# Designing a minibinder against an MqsR family toxin

The target is an MqsR family toxin from a type II toxin-antitoxin system of Clostridiaceae, possibly one domain of the full protein.

Target sequence: MITGSWIEDPESVEAFLVEMKNRIQDSYENVKIIKRMRSEDKTFNFQVQYGLTHEIICKELLKLDISNYCYTDNDYDSKRGGVVWIFGQTLIYPGIYSYPEVYIKLKLNSKVICLSFHEKEYPLEYPYN

The site spans a helix, loop and helix from target Phe44 to Ile56, plus a loop from target Tyr93 to Tyr99. The binder is a helical miniprotein of 63 residues.

Starting binder: MRRLTPEEREAIRRRAAEVYEEFGLAGLEKFNDNLRRIPRRRGIDPADITLEDFLDYAREHPQ

In silico complex, binder last:
Amino acid sequence: MITGSWIEDPESVEAFLVEMKNRIQDSYENVKIIKRMRSEDKTFNFQVQYGLTHEIICKELLKLDISNYCYTDNDYDSKRGGVVWIFGQTLIYPGIYSYPEVYIKLKLNSKVICLSFHEKEYPLEYPYN
Amino acid sequence: MRRLTPEEREAIRRRAAEVYEEFGLAGLEKFNDNLRRIPRRRGIDPADITLEDFLDYAREHPQ
């Protein structure tokens, strides 16, 4: 059976957010931003273009709530499988920077794995907004 | 088109220092390139972006 993305129930999304935030609040070193080995690393390019340091990303992840949730999907890039959680957020930074709407892909293990943090490439839907 | 306030310019320079510390000179150069593009989209005169002295210093003192 072929499975696509799905919407987790609100309790599951809240549980994910609590566990994610606990790890981040314990230490920002618990957030691992995945580096691509290719020259076209969308997250890295987005970070440098908009000045999104590790600390800023950690602080933005702490602001996520259920209204930012988009969907859950299988981790097709992982040999060990697992699930990924997709969120969207519009970041507003004081001064001249207004960040575009951001596509955020997260995986949770003992650490918070940030697989994507870059400008959305297609409309995002927010089932609990 | 409006000009940046002193506070906005200071905030940009602080962020540039953070970008340099974390991503190095190559990151700072990409940040600067994007910074010149964004003000035009927001109606800000890009001539007010004053990172050139920072870039000159960083290029002269590589680490």
């Amino acid at each position: 059976m072929i499975t696509g993305s799905w919407i987790e129930d609100p309790e599951s999304v809240e549980a994910f957010l609590v566990e994610m935030k606990n790890r981040i609040q314990d230490s920002y070193e618990n957030v691992k931003i995945i580096k691509r080995m290719r020259s076209e690393d969308k997250t890295f390019n987005f970070q440098v273009q908009y000045g999104l340091t590790h600390e800023i990303i950690c602080k933005e992840l702490l602001k996520l709530d259920i209204s930012n949730y988009c969907y859950t999907d299988n981790d097709y890039d992982s040999k060990r499988g697992g699930v990924v959680w997709i969120f969207g957020q519009t970041l507003i930074y004081p001064g001249i920077y207004s960040y575009p709407e951001v596509y955020i892909k997260l995986k949770l293990n003992s650490k918070v794995i940030c697989l994507s943090f870059h400008e959305k490439e297609y409309p995002l839907e927010y089932p609990y907004n | 088109m409006r000009r940046l306030t002193p506070e906005e310019r200071e905030a940009i320079r602080r962020r540039a220092a953070e970008v340099y510390e974390e991503f190095g000179l190559a990151g700072l150069e990409k940040f600067n390139d994007n910074l010149r593009r964004i003000p035009r989209r927001r109606g800000i005169d890009p001539a007010d972006i004053t990172l050139e002295d920072f870039l000159d210093y960083a290029r002269e003192h590589p680490q």

All structures and binding effects here are computed, and none has been measured. Every replacement is in the binder, and each variant is compared with the baseline, the best design up to that point.

## Helix contacts around target Gly51

What happens when Phe23→Glu, Phe31→Thr and Ile49→Tyr are combined? The variant is expected to reduce affinity, and it cannot be placed reliably on the target. In the baseline, binder Phe23 rests against target Phe44, Gln47 and Val48, binder Phe31 meets target Tyr50, Gly51 and Tyr97, and binder Ile49 makes no lasting contact. Trading both rings for polar side chains probably sacrifices nonpolar packing.

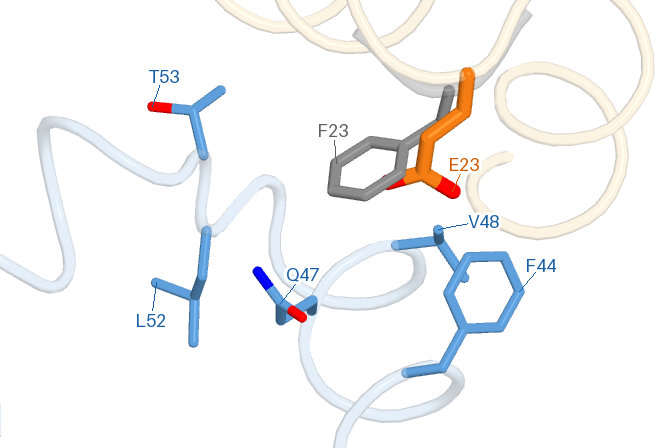
Phe23→Glu, laid onto the earlier pose near target Phe44, Gln47 and Val48, with the old side chain gray, the new one orange and target residues blue. These views use one predicted model apiece and draw its polar contacts as dashes; the text follows the consensus of the predictions, so the two can differ.

How does Arg2→Met with Arg15→Lys fare? The pair is predicted to be deleterious, with an uncertain pose. Binder Arg2 only grazes target Ile96. Arg15, on helix 1, hydrogen-bonds to target Tyr93 and the Gly51 backbone while lying against target Ile56. Lysine keeps the charge but lacks arginine's broad hydrogen-bonding head, though either replacement could be responsible.

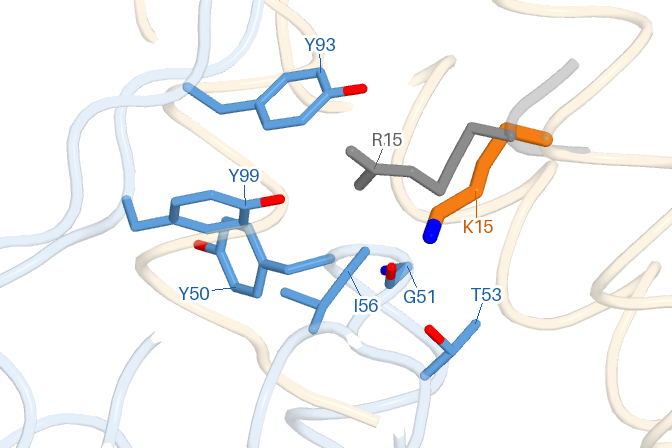
Arg15→Lys, laid onto the earlier pose near target Gly51, Ile56 and Tyr93.

And if Arg15→Lys comes with Glu22→Asp? This combination is predicted to be neutral, although its pose is also unreliable. Binder Glu22 lies against target Thr53 and hydrogen-bonds to the target His54 backbone, which the shorter aspartate might struggle to reach. The contacts do not explain the tie, but it cautions against blaming lysine alone for the previous result.

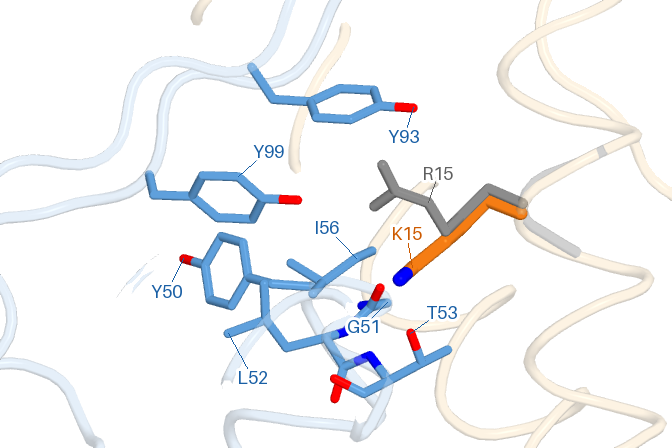
Arg15→Lys, laid onto the earlier pose near target Gly51, Thr53 and Tyr93.

## The target's Ile96 loop and Val48 patch

What do Pro39→Ala and Arg42→Gln do late in helix 2? They are expected to enhance affinity, and both enter the baseline. Binder Arg42 only brushes target Ile96 and Ser98, whereas Gln42 hydrogen-bonds to the Ile96 backbone. Ala39 lightly touches target Ile96, where proline had no consistent contact. Alanine also suits a helix better, so either replacement may contribute.

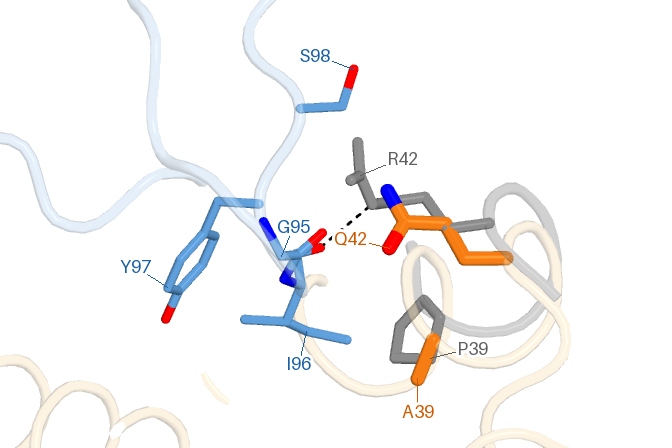
Arg42→Gln and Pro39→Ala beside target Gly95, Ile96, Tyr97 and Ser98.

What follows from Glu8→Asn and Phe23→Leu on helix 1? A large loss of affinity is predicted, and no dependable pose emerges. Binder Glu8 merely skims target Gly95 and Ile96, but Phe23 covers target Phe44, Gln47, Val48 and Thr53. Leucine is hydrophobic too, yet may be too small to replace the flat ring.

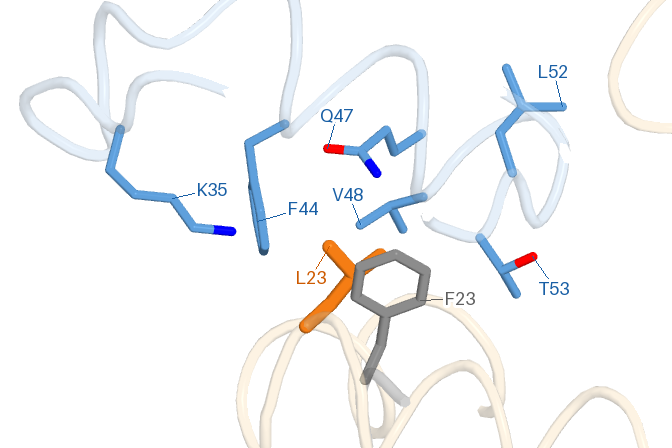
Phe23→Leu beside target Phe44, Gln47, Val48 and Thr53.

## Along the face of helix 2

How do Arg2→Tyr, Glu18→Ile and Asn34→Leu affect binding? They are expected to hurt, and the binder adopts a different pose. Binder position 2 stays clear of the target, while Ile18 meets target Gly51 instead of grazing Thr53 and Ile56. Binder Asn34's hydrogen bond to the target Gln49 backbone gives way to faint leucine contacts with target Val48 and Gln49. That missing polar link is a plausible cause.

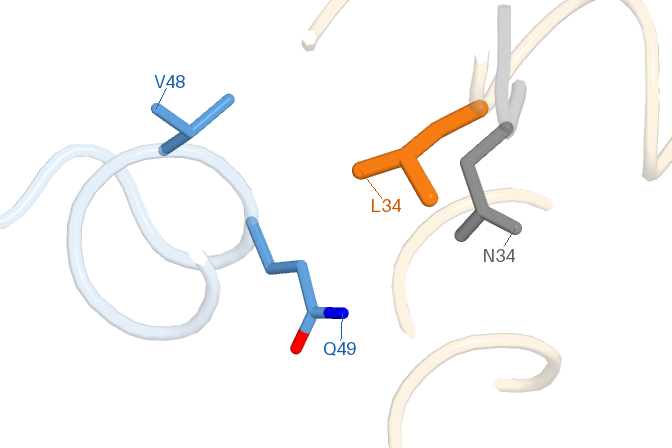
Asn34→Leu near target Val48 and Gln49, with the old binder laid onto the new pose.

What about Asn34→Tyr with Gln42→Val? This variant is predicted to be strongly deleterious, leaving the pose in doubt. It removes the binder amides that hydrogen-bond to the backbones of target Gln49 and Ile96. Valine's side chain cannot form such a bond, and tyrosine's hydroxyl probably sits too far out.

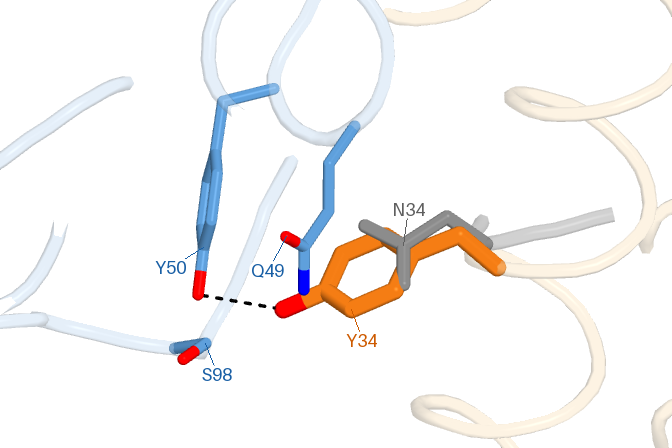
Asn34→Tyr beside target Gln49, Tyr50 and Ser98.

What is the effect of Ile38→Ala and Thr50→Ser? Affinity is expected to fall sharply, with no trustworthy placement. In this baseline, binder Ile38 only lightly touches target Tyr50 and Ile96, and binder Thr50, in a loop, has no regular contact. Such modest contacts do not explain the drop; the side chains may also support the binder's fold.

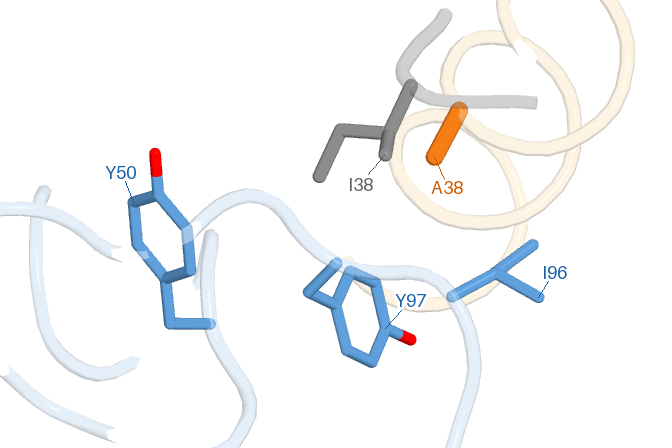
Ile38→Ala beside target Tyr50, Ile96 and Tyr97.

Where do Lys30→Phe and Leu35→Phe lead? They are expected to hurt considerably, and the binding geometry is unresolved. Binder Lys30 lies along target Val48, while Leu35 nestles against target Ile96 and Tyr97. These surfaces are largely nonpolar, but rigid rings may crowd spaces that more adaptable side chains already fill.

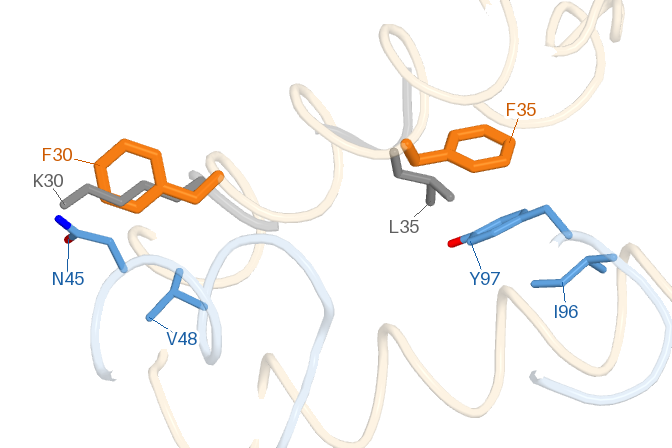
Lys30→Phe and Leu35→Phe near target Asn45, Val48, Ile96 and Tyr97.

How does the trio Ile12→Trp, Lys30→Trp and Asn34→Ile perform? The prediction is a much weaker binder without a settled pose. Tryptophan adds bulk where binder Ile12 meets target Ile96 and binder Lys30 meets target Val48. Isoleucine also gives up the side-chain hydrogen bonding available to Asn34 at target Gln49. Crowding and lost polarity could both matter.

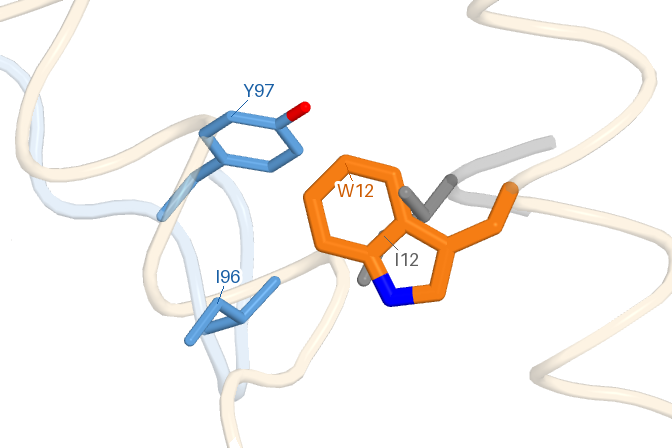
Ile12→Trp, laid onto the earlier pose beside target Ile96 and Tyr97.

## The stretch from target Phe44 to Ile56

What comes of Ile12→Met and Phe23→Met? The pair is expected to reduce affinity. Binder Met12 loses isoleucine's contact with target Ile96. Met23 keeps target Gln47 and Val48 and reaches Leu52, but gives up Phe44 and Thr53. Elsewhere, binder Arg15 stops leaning on target Gly51, while binder Glu8 gains target Gly95 and binder Asn34 adds contacts with target Gln49 and Tyr50. Those gains apparently do not offset the lost packing.

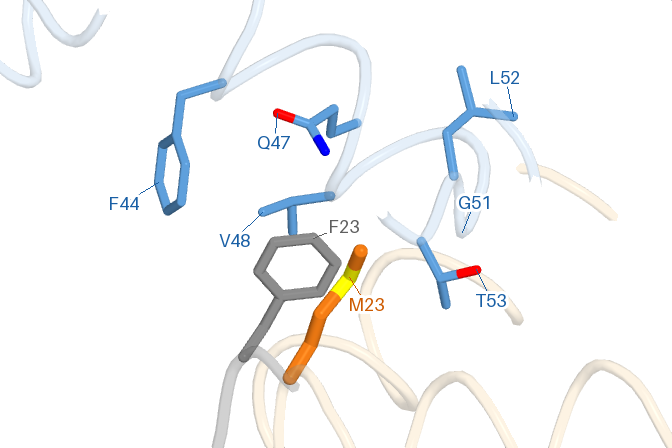
Phe23→Met beside target Phe44, Gln47, Val48 and Leu52.

What if Phe31→Leu accompanies Gln42→His? These are predicted to be highly deleterious, and the complex cannot be modelled with confidence. Leucine removes the binder ring next to target Tyr50 and Gly51. Histidine can hydrogen-bond, but may not match glutamine's reach to the target Ile96 backbone.

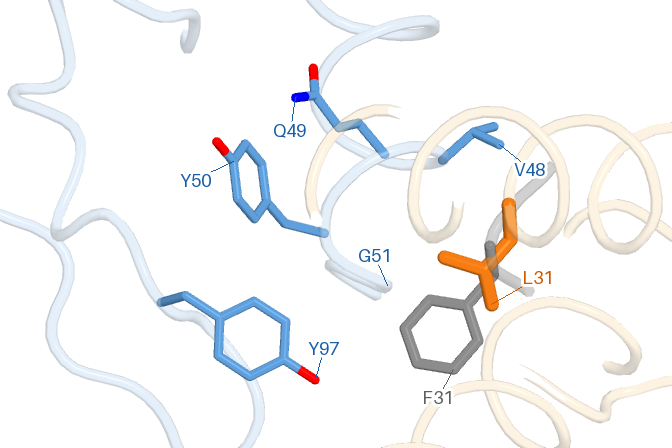
Phe31→Leu beside target Gln49, Tyr50, Gly51 and Tyr97.

How does Glu22→Ser with Phe31→His compare? It is expected to help, and both replacements are carried forward. Binder His31 keeps a ring against target Tyr50, and adds hydrogen bonds to target Tyr97 and the backbones of Gln49 and Gly51. Binder Ser22 loses the bond to target His54 and only skims Thr53. Histidine is therefore the likelier contributor, offering both a flat surface and polar atoms to the exposed backbone.

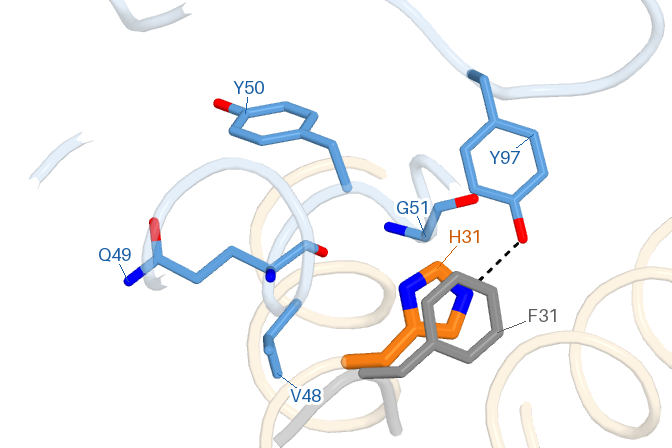
Phe31→His beside target Gln49, Tyr50, Gly51 and Tyr97.

What results from Arg15→Met and His31→Phe? A steep decline in affinity is expected, along with an uncertain pose. Binder Arg15 now hydrogen-bonds to target Tyr99 and the backbones of Tyr50 and Gly51, and His31 engages the same stretch of backbone. Both replacements keep bulk but remove donors, probably leaving those target groups without partners.

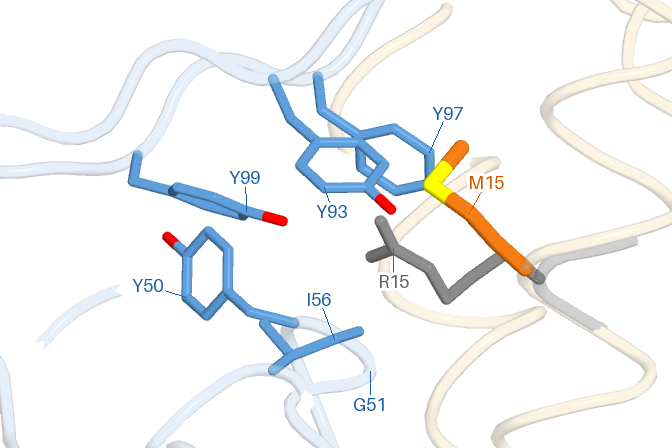
Arg15→Met, laid onto the earlier pose near target Tyr50, Gly51 and Tyr99.

What do Phe23→Met, His31→Met and Arg37→Pro do together? They are expected to hurt badly, and no reliable pose is found. The binder gives up its ring against target Phe44, Gln47, Val48 and Leu52, the hydrogen-bonding histidine, and Arg37's bond to target Tyr50. Proline may also distort helix 2, so no single cause stands out.

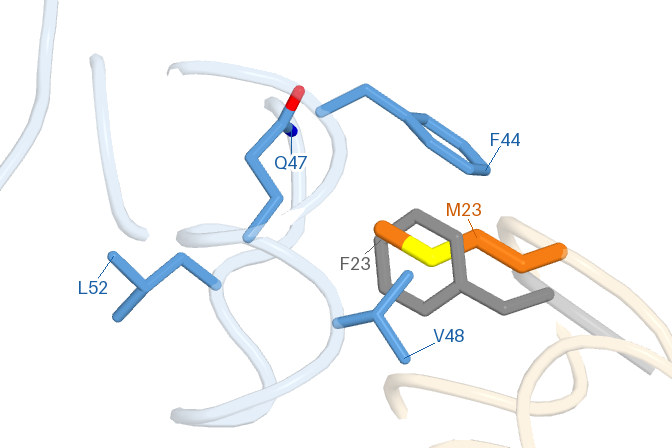
Phe23→Met beside target Phe44, Gln47, Val48 and Leu52.

## The rim of the interface

What happens with Leu4→Val and Ala39→Val? The pair is predicted to be deleterious. In the binder's opening loop, Val4 loses the contact that leucine makes with target Ile96. Binder Val39 meets that residue more fully than alanine does, but seemingly does not compensate, perhaps because valine is less suited to a helix.

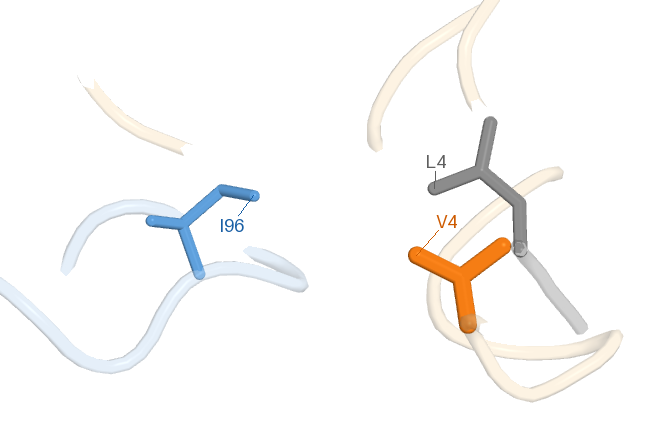
Leu4→Val beside target Ile96.

How do Glu18→Gln and Leu35→Tyr turn out? They are expected to reduce affinity greatly, with the pose left unclear. Binder Glu18 only brushes target Thr53 and Ile56, whereas Leu35 fits against target Ile96 and Tyr97. As with phenylalanine earlier, a ring at binder position 35 may be too bulky, though neither was tried alone.

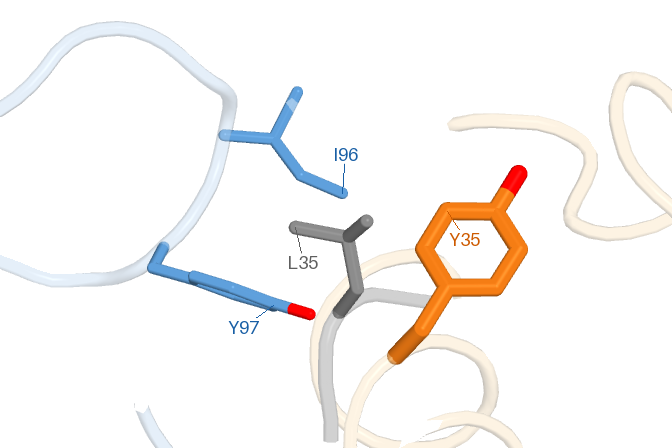
Leu35→Tyr beside target Ile96 and Tyr97.

What is the outcome of Ala11→Leu, Ser22→Glu and Glu52→Gln? The set is predicted to be beneficial and becomes the baseline. Binder Leu11 reaches target Pro94, a nonpolar contact that alanine lacks. Glu22 recovers its contact with target Thr53 and its hydrogen bond to the His54 backbone. Binder position 52, on helix 3, stays off the interface. The added contacts plausibly share the credit.

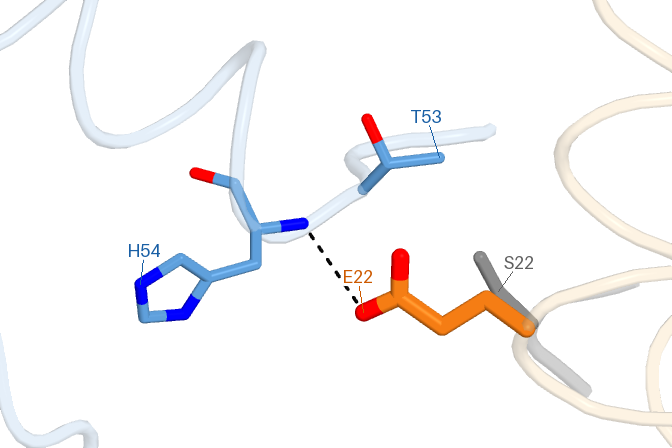
Ser22→Glu beside target Thr53 and His54.

What about Glu18→Lys with Asn32→Ala? These are expected to enhance affinity, and both are kept. Binder Lys18 grazes target Thr53 and Glu55, where glutamate grazed Thr53 and Ile56, and binder position 32 makes no lasting contact either way. Meanwhile, binder His31 loses its contacts with target Tyr97, and binder Leu35 loses target Ile96. The contacts do not account for the gain, though a positive charge near target Glu55 and a helix-favoring alanine might.

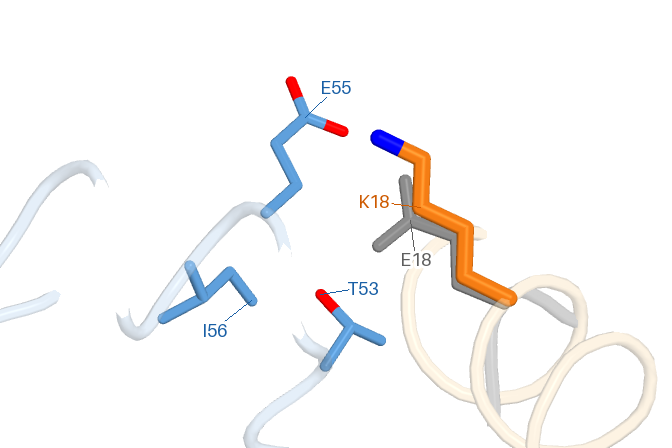
Glu18→Lys beside target Thr53, Glu55 and Ile56.

## The resulting design

That variant is the best overall. It has a confidently modelled interface and is predicted to bind far better than the starting design. It carries Ala11→Leu, Glu18→Lys, Phe31→His, Asn32→Ala, Pro39→Ala, Arg42→Gln and Glu52→Gln, with the original Glu22 restored.

Final binder: MRRLTPEERELIRRRAAKVYEEFGLAGLEKHADNLRRIARRQGIDPADITLQDFLDYAREHPQ

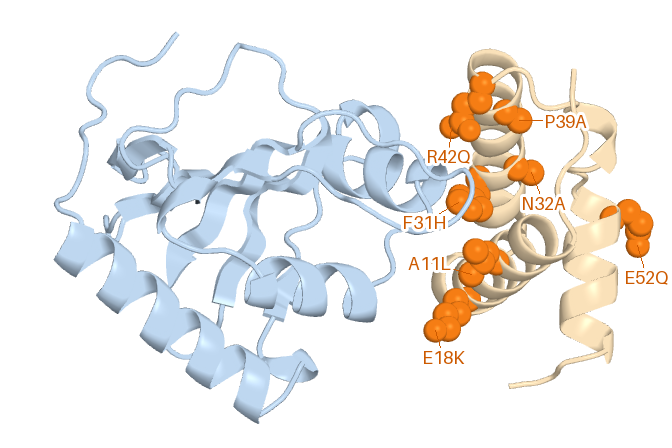
The whole final complex, with the target pale blue, the binder pale orange and side chains that differ from the start as orange spheres.

## What this target wants from a binder

The predictions favor polar side chains that reach the target's exposed backbone. Binder His31 bonds to the backbones of target Val48, Gln49 and Gly51, Arg15 to Gly51, Asn34 to Gln49, Glu22 to His54 and Gln42 to Ile96. Binder Arg15 and Arg37 also bond to target Tyr99 and Tyr50, respectively.

Around these bonds, the predictions favor well-fitted nonpolar contacts. Binder Phe23 covers target Phe44, Gln47 and Val48, with Lys30 alongside Val48 and Val19 over Gly51. Aliphatic side chains at binder positions 4, 11, 12, 35, 38 and 44 meet target Tyr50, Pro94, Ile96 and Tyr97.

Because replacements always came in groups, the cautions are inferences. The predictions argue against losing the ring at binder position 23, stripping hydrogen-bonding groups from 15, 31, 34 or 42, shortening 4 or 38, and putting bulky aromatics at 12, 30 or 35.